# Antibody mutations at the surface of a transcriptional repressor

The target is a transcriptional repressor from Salinisphaera sp. Q1T1-3.

Target sequence: MKATKSKKRGTHHLTRVMNALIAAGEPLTAYQVLAAVRDDGLRFPSQIYRALDRLVARGLVHRLDSVNAFVVCSCPHTDHRGVKTFTICDSCGAVQEMTSPTLDRSIHEAARATAFAAAHSSIEIRGVCQACQKQQDSPPTPI

Starting antibody Fv, numbered sequentially along each chain: VH: EVQLVQSGAEVKKPGASVKVSCKASGFSVTDTFMHWVRQRPGQGLEWIGWIFAVKGKTMFDPKFQGKARITVDASISTAYLELSRLRSDDTAVYYCSRWNGDYWGQGTLVTVSS VL: AVVMTQTPLSLPVTLGQPASISCKSSQSLELFDGNSLLNWFQQRPGQSPKRLIYLGSYRDSGVPDRFSGSGSGTDFTLKISRVEAEDLGVYYCWQSLGRLSTFGQGTKLEIK

Predicted structure:
């Protein structure tokens, strides 16, 4: 009999965490990830952080320090040697990952000028996305 | 034991609104994504949308955008689907479902007739 | 939006014989680990849907061994090795990749 186990332990933790981040479509804190997956054998923050760390190490997820949150990598399969740059909308939480060869060169040049061997760099830019700017284009109601 | 219990059948006239409830036992609706699904008579399942209460976020299939509203009352672990401007082709059984469909409510028949 | 296409829409069967249902998606449902965000549901007459298969190939708790899911990427198959009377009903595939979910049209499994 070729039996397929109805549930595999361990391998599903990463899958569940990744699925929650994909479904949300915006950055989630570890506690928000835990809320999304708690009822499937993930009950403790340490399990979530371990899964998130593994996903970050594999380049599948990015940690956003300014908002203490995690987001799915929009540039999968690429070498992560460059400077990782993110825009984060303060209104809707939308994140856009981008690369800039000019910015990469400038950051490496600045590090070299101080004899610093940069291992990795990231830039987080907080602001308002185009969609939210359109909502804000309406004049504010005077008080 | 995980259980989803929905409110009873509703009969409405065209142009009215309806609010269907889905009460969770054995977990809180704030600890997962909650989905709403429609099934019109003799037809297949249609996904309406989800709510992720921890983020205060909802997402809808485009054909339900502006027609459906999904909310949560965390204090009683209950999700709600509200449909507005009902038409006769909104007659259907409406289901709530937990994350990726592992548990389903019993369904609520909403009948819209003039 | 991801389009899910099931074939056949109606599947006449003889009890005790195998059955096979196909589901195709308009884009890949595959994750980083080779699993696919594809579920299979059974709906018996007059009942709520019940999940049979998740992540493309894993049986849910309490689902008989005669059910199996296979495939990856865009092409998926639900197989019943030996159809029993309790298996009659409608079967749906469901994708949950990204922020929008989509059901297939359904396949009605019925006695010849």
């Amino acid at each position: 009999m070729k039996a397929t186990k109805s549930k595999k332990r361990g391998t599903h933790h990463l899958t569940r965490v990744m699925n929650a981040l994909i479904a949300a479509g915006e950055p989630l804190t570890a506690y928000q990830v835990l809320a999304a997956v708690r009822d499937d054998g993930l009950r403790f923050p340490s399990q979530i952080y371990r899964a998130l760390d593994r996903l970050v190490a594999r380049g599948l997820v990015h940690r956003l320090d300014s908002v203490n949150a995690f987001v799915v990598c929009s540039c999968p399969h690429t070498d992560h040697r460059g400077v990782k740059t993110f825009t984060i909308c303060d209104s809707c939480g939308a994140v856009q990952e981008m690369t800039s060869p000019t910015l990469d060169r400038s950051i490496h040049e600045a590090a070299r000028a101080t004899a610093f061997a940069a291992a990795h760099s990231s830039i987080e830019i907080r602001g308002v996305c185009q969609a939210c700017q359109k909502q804000q284009d309406s004049p504010p109601t005077p008080i | 034991e995980v259980q989803l219990v929905q409110s009873g059948a509703e009969v409405k006239k065209p142009g009215a609104s309806v609010k269907v409830s889905c009460k969770a036992s054995g977990f809180s609706v704030t600890d997962t994504f909650m989905h709403w699904v429609r099934q019109r008579p003799g037809q297949g399942l249609e996904w309406i949308g989800w709510i992720f209460a921890v983020k205060g976020k909802t997402m809808f299939d485009p054909k339900f955008q502006g027609k459906a509203r999904i909310t949560v009352d965390a204090s009683i672990s209950t999700a709600y689907l509200e449909l507005s401007r009902l038409r006769s082709d909104d007659t259907a059984v409406y289901y709530c479902s937990r994350w990726n469909g592992d548990y389903w409510g019993q369904g609520t028949l909403v009948t819209v007739s003039s | 939006a991801v389009v899910m296409t099931q074939t056949p829409l109606s599947l006449p069967v003889t009890l005790g014989q195998p059955a096979s249902i196909s589901c195709k998606s308009s884009q890949s449902l595959e994750l980083f680990d080779g699993n696919s965000l594809l579920n299979w549901f059974q709906q018996r007459p007059g009942q709520s849907p019940k999940r049979l298969i998740y992540l493309g190939s894993y049986r849910d708790s309490g689902v008989p061994d005669r059910f199996s899911g296979s495939g990856s990427g865009t092409d998926f198959t639900l197989k019943i090795s030996r159809v029993e009377a309790e298996d009659l009903g409608v079967y749906y595939c469901w994708q949950s990749l990204g922020r929008l979910s989509t059901f297939g049209q359904g396949t009605k499994l019925e006695i010849k």

Every structure and outcome here comes from computation rather than measurement.

## Step 1

The mutations are heavy-chain Val54Ala and light-chain Glu30Leu + Leu37Glu + Ser96Thr. Val54 rests against target Gln32 and Ala35, Leu37 meets target Asn19, Ser96 grazes it, and Glu30 has no steady partner.

Relative to the starting sequence, this set is predicted to strongly disfavor complex formation, and it is dropped. No reliable pose emerges. Replacing a packing leucine with a charge may be costly, but the four effects cannot be separated.

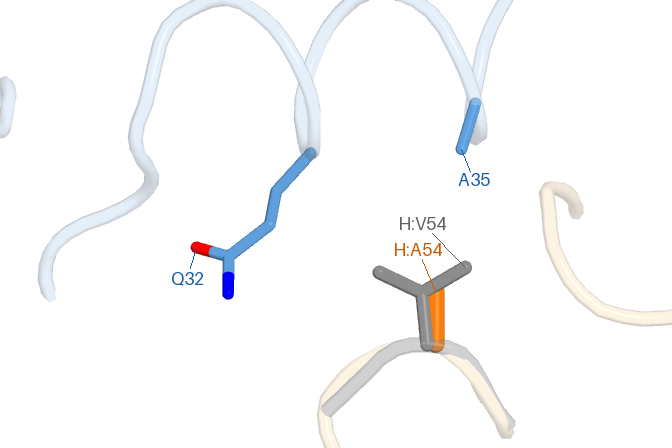
Heavy-chain Val54Ala on the starting pose, with the old side chain gray, the new one orange, and target Gln32 and Ala35 blue. Throughout, dashed lines are the polar contacts of just the one model drawn; a bond that most other predictions lack is treated as absent in the text.

## Step 2

Heavy-chain Val54Ala + Asn100Leu joins light-chain Ser96Thr + Leu100Ile. Val54 and Ser96 sit as before, Asn100 brushes target Arg16 and Asn19, and Leu100 makes no lasting contact.

With these mutations, predicted association deteriorates sharply. They are discarded, with no dependable pose to show which is responsible.

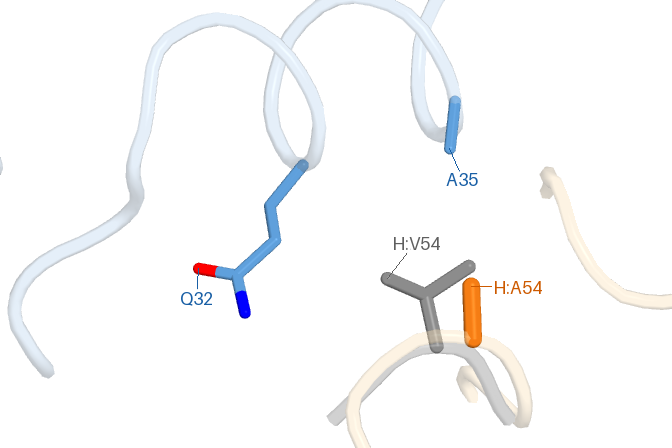
Heavy-chain Val54Ala on the starting pose, beside target Gln32 and Ala35.

## Step 3

Light-chain Leu37Ile alters a CDR-L1 residue lying against Asn19 on a target helix.

Within the binder, this change increases predicted affinity, and the variant becomes the parent sequence. Ile37 only grazes target Thr15 and Asn19, but light-chain Ser96 and Gly98 gain backbone hydrogen bonds to Asn19, and heavy-chain Asp31 gains packing against target Arg38. Heavy-chain Lys55 loses its hydrogen bond to the target Pro27 backbone, and light-chain Leu55 leaves target Thr15. Isoleucine stays hydrophobic but branches nearer the backbone, which may let neighboring loops settle better.

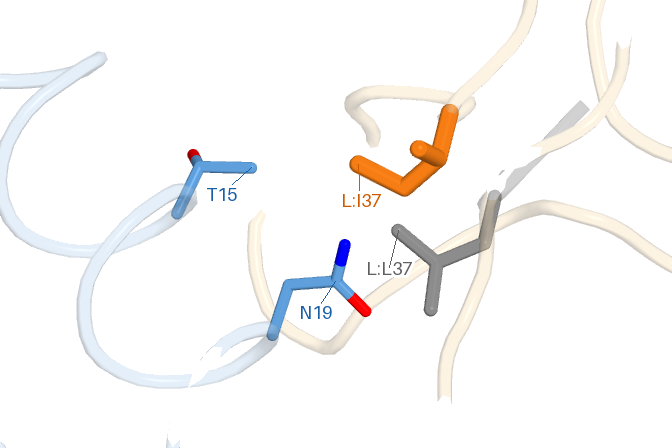
Light-chain Leu37Ile beside target Thr15 and Asn19.

## Step 4

Heavy-chain Asp31Trp + Phe52Leu + Lys55Gln accompanies light-chain Leu97Gln. Asp31 and Lys55 form salt bridges with target Arg38 and Glu26, respectively. Phe52 covers target Leu28, Ala35 and Ala36, while Leu97 skims target Asn19.

If these are applied, binding is expected to fall steeply, so the parent stays. No convincing pose remains, possibly because two salt bridges are removed together.

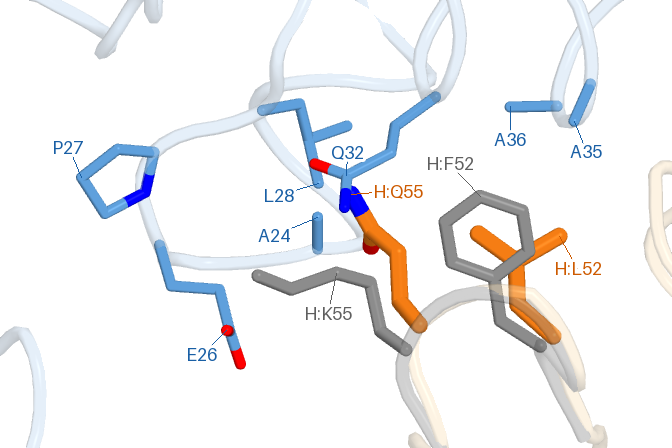
Heavy-chain Lys55Gln + Phe52Leu on the parent's pose, near target Glu26, Leu28, Gln32 and Ala36.

## Step 5

Next come heavy-chain Phe33Ile + Asn100Arg and light-chain Gly98Phe + Arg99Tyr. Phe33 contacts target Ala23 and Ala36, and Asn100 brushes target Arg16 and Asp39. Gly98 hydrogen-bonds to target Asn19, and Arg99 meets target Ala23.

All told, this variant is predicted to bind far more weakly and is set aside. It cannot be placed reliably, though crowding where the glycine was is one possible cause.

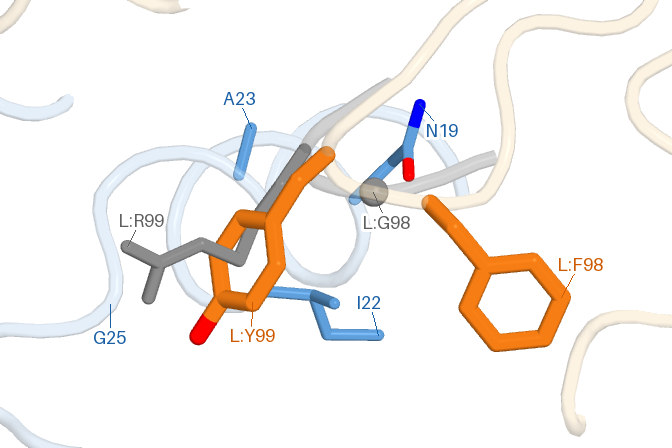
Light-chain Gly98Phe + Arg99Tyr on the parent's pose, near target Asn19, Ile22, Ala23 and Gly25.

## Step 6

Heavy-chain Val54Ala, now alone, trims a CDR-H2 side chain resting on target Gln32.

The predicted consequence is weakened binding, so valine stays. Alanine hardly reaches Gln32, although heavy-chain Lys55 regains its bond to target Pro27 and light-chain Tyr54 meets target His12. Valine's extra carbons probably supply useful packing.

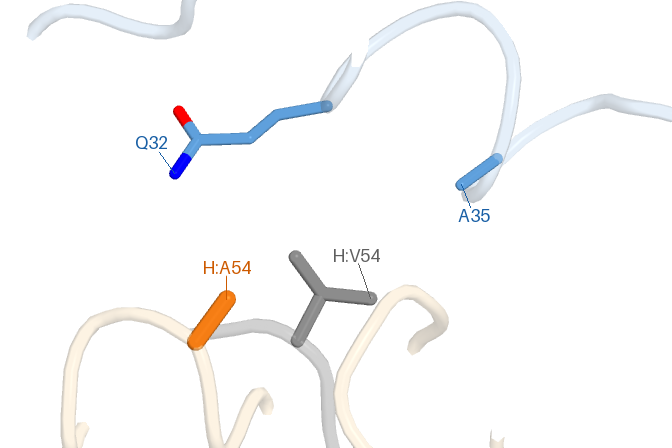
Heavy-chain Val54Ala beside target Gln32 and Ala35.

## Step 7

Heavy-chain Asn100Leu changes the CDR-H3 residue that lightly touches target Arg16 and Asp39.

Relative to the parent sequence, it is predicted to strongly disfavor complex formation and is rejected. No credible pose results, which such faint contacts do not explain. Leucine may suit the charged surroundings poorly, or asparagine may support the loop's shape.

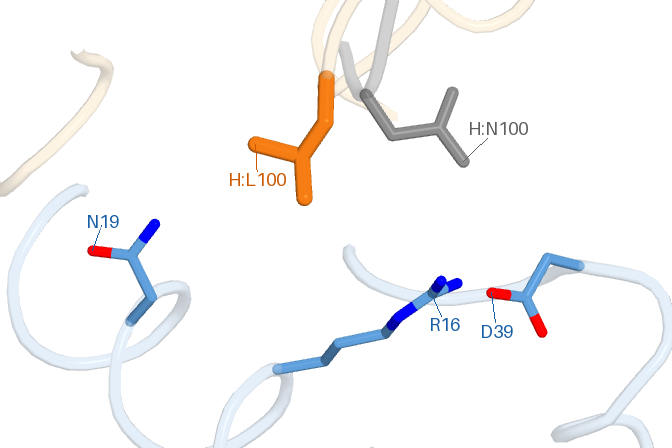
Heavy-chain Asn100Leu on the parent's pose, near target Arg16, Asn19 and Asp39.

## Step 8

Heavy-chain Asp31Tyr + Trp99Val comes with light-chain Tyr54Asn + Arg99Ala. Asp31 pairs with target Arg38, and Trp99 covers target Asn19 and Ala20. Framework Tyr54 grazes target His12, and Arg99 meets target Ala23.

With this set, modelled association deteriorates greatly, and the parent stands. No pose is trustworthy. Shrinking three large side chains may remove too much packing.

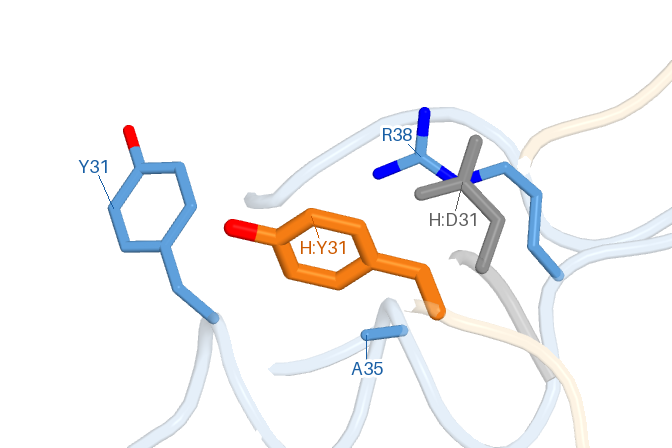
Heavy-chain Asp31Tyr on the parent's pose, near target Tyr31, Ala35 and Arg38.

## Step 9

Light-chain Phe32Trp enlarges a CDR-L1 ring nestled among target Leu14, Met18, Leu55, Arg58 and Leu60.

Within this binder, the change decreases predicted affinity and is not kept. Tryptophan loses Met18 but retains the other partners, while light-chain Tyr54 gains target His12. The larger ring may fit this mostly hydrophobic patch less well in this parent.

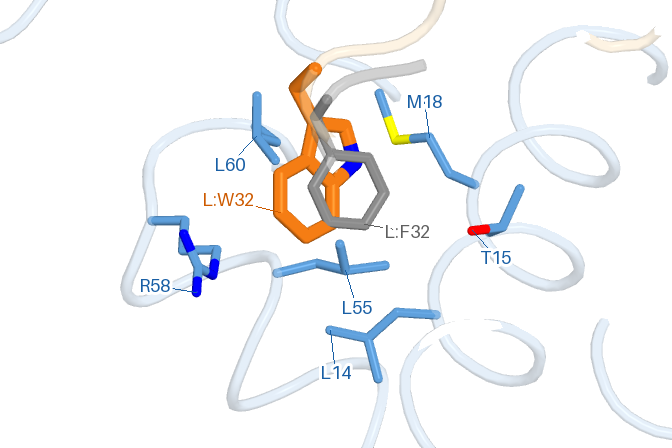
Light-chain Phe32Trp among target Leu14, Thr15, Met18, Leu55, Arg58 and Leu60.

## Step 10

Light-chain Phe32Met puts a flexible chain in place of the ring on that same patch.

If it is applied, predicted binding drops sharply, so phenylalanine remains. No reliable pose is found. Hydrophobicity alone seems insufficient, and a flat, rigid ring may matter.

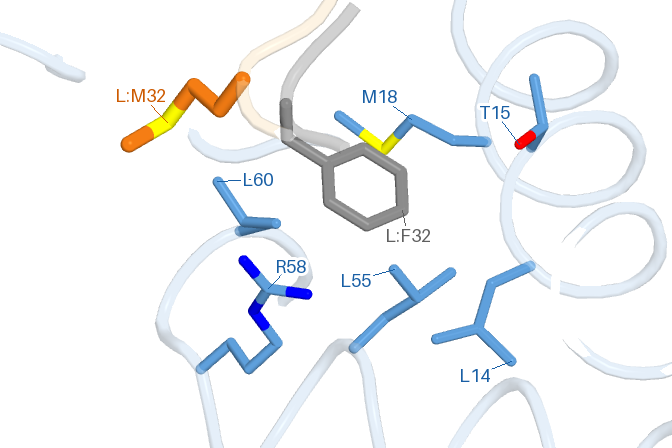
Light-chain Phe32Met on the parent's pose, near target Leu14, Met18, Leu55 and Leu60.

## Step 11

Light-chain Ile37Gln makes the residue skimming target Thr15 and Asn19 polar.

All told, the variant is computed to bind much more weakly and is dropped. Its placement is uncertain. Although the target neighbors are polar, this position may need a nonpolar side chain to support the binder's loops.

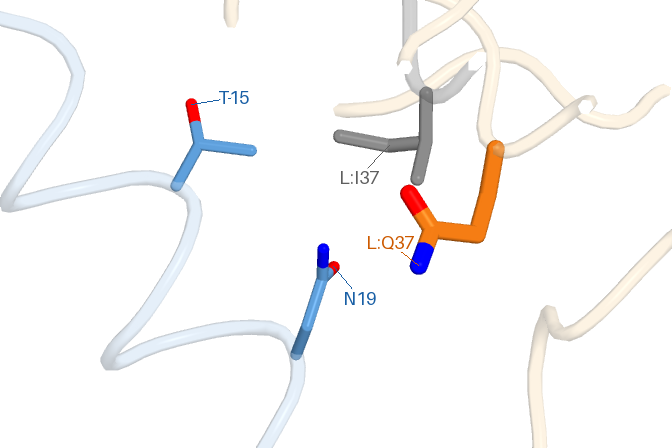
Light-chain Ile37Gln beside target Thr15 and Asn19.

## Step 12

Heavy-chain Asn100Thr joins light-chain Phe32Leu + Asn35Met + Gly98Ser. Asn100 brushes target Arg16 and Asp39, and Phe32 occupies the hydrophobic patch. Asn35 and Gly98 hydrogen-bond to target Thr15 and Asn19, respectively.

The predicted consequence is greatly weakened binding, and the parent is retained. No dependable pose forms. Losing both the ring and Asn35's amide plausibly contributes.

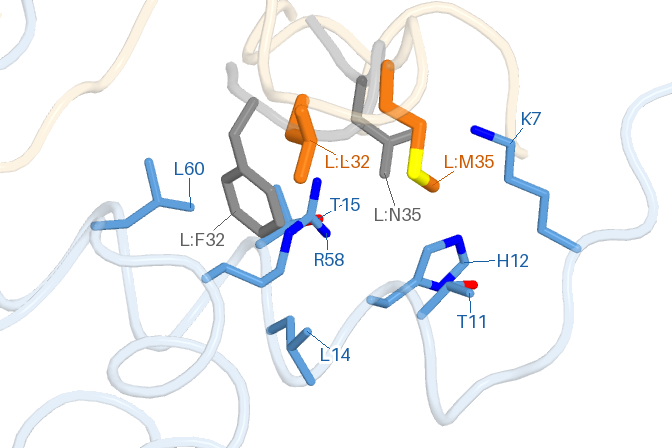
Light-chain Phe32Leu + Asn35Met on the parent's pose, near target Leu14, Thr15, Arg58 and Leu60.

## Step 13

Heavy-chain Met34Leu + Phe52Leu is combined with light-chain Ser96Thr + Leu100Ile. Phe52 in CDR-H2 covers target Leu28, Ala35 and Ala36, and Ser96 in CDR-L3 bonds through its backbone to target Asn19. Met34 and Leu100 lack steady target contacts.

Relative to the parent sequence, this set is predicted to favor complex formation, and all four mutations are carried forward. Leu52 keeps only Ala36, Thr96 preserves the backbone bond, and Leu34 and Ile100 still have no steady partner. Heavy-chain Phe33 gains target Ala20 and Ala24, and heavy-chain Trp50 also reaches Ala24. Heavy-chain Lys55 leaves target Gln32, while heavy-chain Lys57 and light-chain Gly98 lose hydrogen bonds to target Ala24 and Asn19, respectively.

The aromatic rings may now sit closer to the alanine-rich helix, though no single mutation can be credited. Three of the four appeared in rejected sets, so a group's result need not apply to each member.

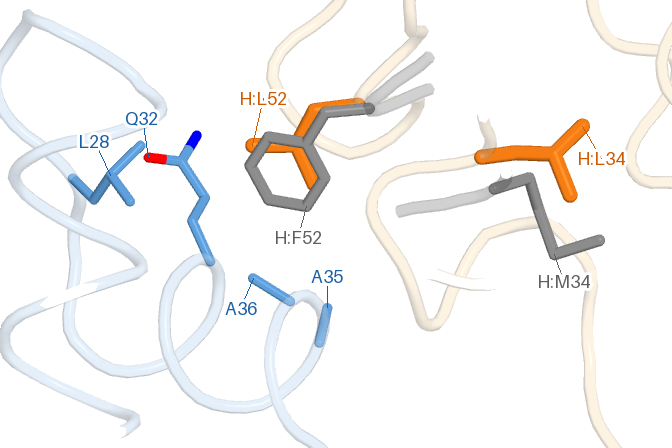
Heavy-chain Phe52Leu + Met34Leu with target Leu28, Gln32, Ala35 and Ala36.

## Step 14

Heavy-chain Asn100Ser accompanies light-chain Tyr58Leu + Leu97Ile + Gly98Asp. Asn100 now grazes target Asn19, and Tyr58 lies against target Lys5 and His12. Leu97 makes a backbone hydrogen bond to Asn19 and contacts target Ile22, while Gly98 skims target Ile22 and Ala23.

With these mutations, predicted association deteriorates severely, and none is kept. The pose is unresolved. Losing the tyrosine ring or placing a charge beside nonpolar residues could contribute.

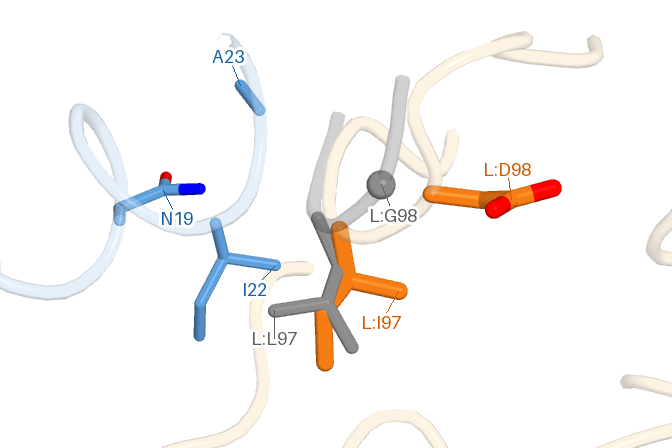
Light-chain Leu97Ile + Gly98Asp on the parent's pose, near target Asn19, Ile22 and Ala23.

## Step 15

Heavy-chain Asp31Gln neutralizes the CDR-H1 residue salt-bridged to target Arg38.

Within the binder, this change leaves predicted affinity about the same, and the parent stays. Glutamine still leans on Arg38. Heavy-chain Arg98 gains a salt bridge to target Asp39, while heavy-chain Asp102 approaches the like-charged target Asp40. The original bridge may be dispensable, or these shifts may cancel.

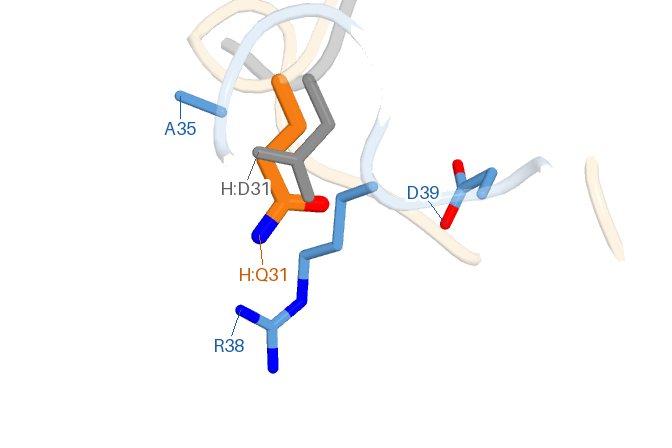
Heavy-chain Asp31Gln beside target Ala35, Arg38 and Asp39.

## Step 16

Light-chain Phe32Trp is tried in the current parent, where phenylalanine contacts target Leu14, Thr15, Met18, Leu55, Arg58 and Leu60.

If it is applied, binding is expected to stay roughly flat, so it is not adopted. Tryptophan keeps every partner, including the Met18 lost in step 9. Tolerance for the larger ring apparently depends on the surrounding sequence.

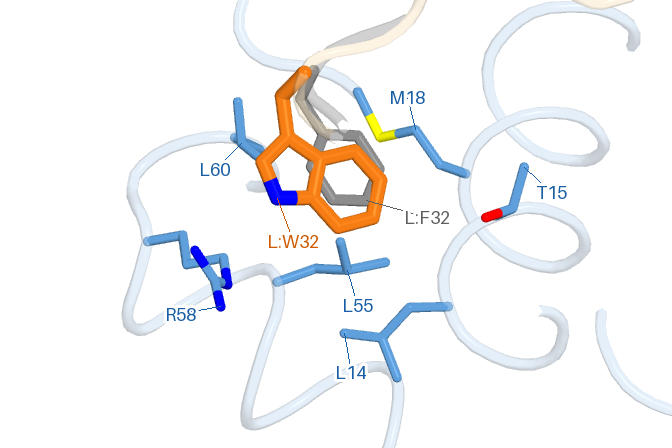
Light-chain Phe32Trp among target Leu14, Thr15, Met18, Leu55, Arg58 and Leu60.

## What the target wants

The best design, from step 13, carries heavy-chain Met34Leu + Phe52Leu and light-chain Leu37Ile + Ser96Thr + Leu100Ile. It is predicted to bind far better than the start, with a confidently modelled interface.

Final sequence: VH: EVQLVQSGAEVKKPGASVKVSCKASGFSVTDTFLHWVRQRPGQGLEWIGWILAVKGKTMFDPKFQGKARITVDASISTAYLELSRLRSDDTAVYYCSRWNGDYWGQGTLVTVSS VL: AVVMTQTPLSLPVTLGQPASISCKSSQSLELFDGNSILNWFQQRPGQSPKRLIYLGSYRDSGVPDRFSGSGSGTDFTLKISRVEAEDLGVYYCWQTLGRISTFGQGTKLEIK

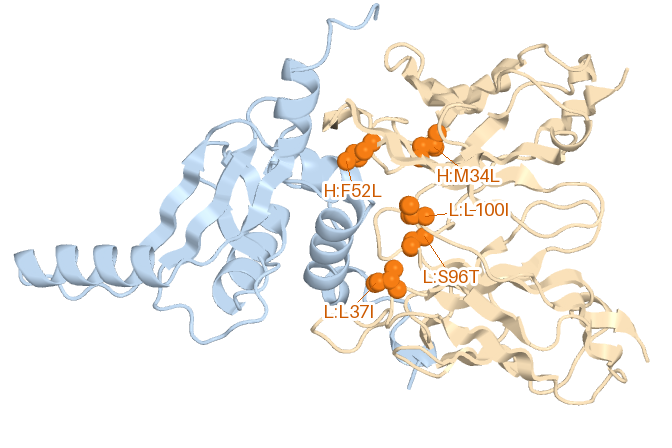
The final complex, with the target pale blue, the binder pale orange and mutated side chains as orange spheres.

On the light chain, the predictions favor an aromatic ring at 32 for the target's leucine-rich patch, with phenylalanine the safer choice, and isoleucine at 37. The favored model also has Asp33 and Asn35 hydrogen-bonding to target Thr15, and the backbones of Thr96 and Leu97 to target Asn19.

On the heavy chain, they favor valine over alanine at 54 and asparagine over leucine at 100, while 31 accepts aspartate or glutamine. Phe33, Trp50 and Trp99 cover target alanines, and Lys55 and Lys57 pair with target Glu26, although none of these five is tested alone.

The predictions argue against removing the ring at light-chain 32 or making light-chain 37 polar. Every variant altering heavy-chain Asn100 or light-chain Gly98 also fares much worse, though the glycine changes only in groups. A residue that scarcely touches the target is not necessarily free to change.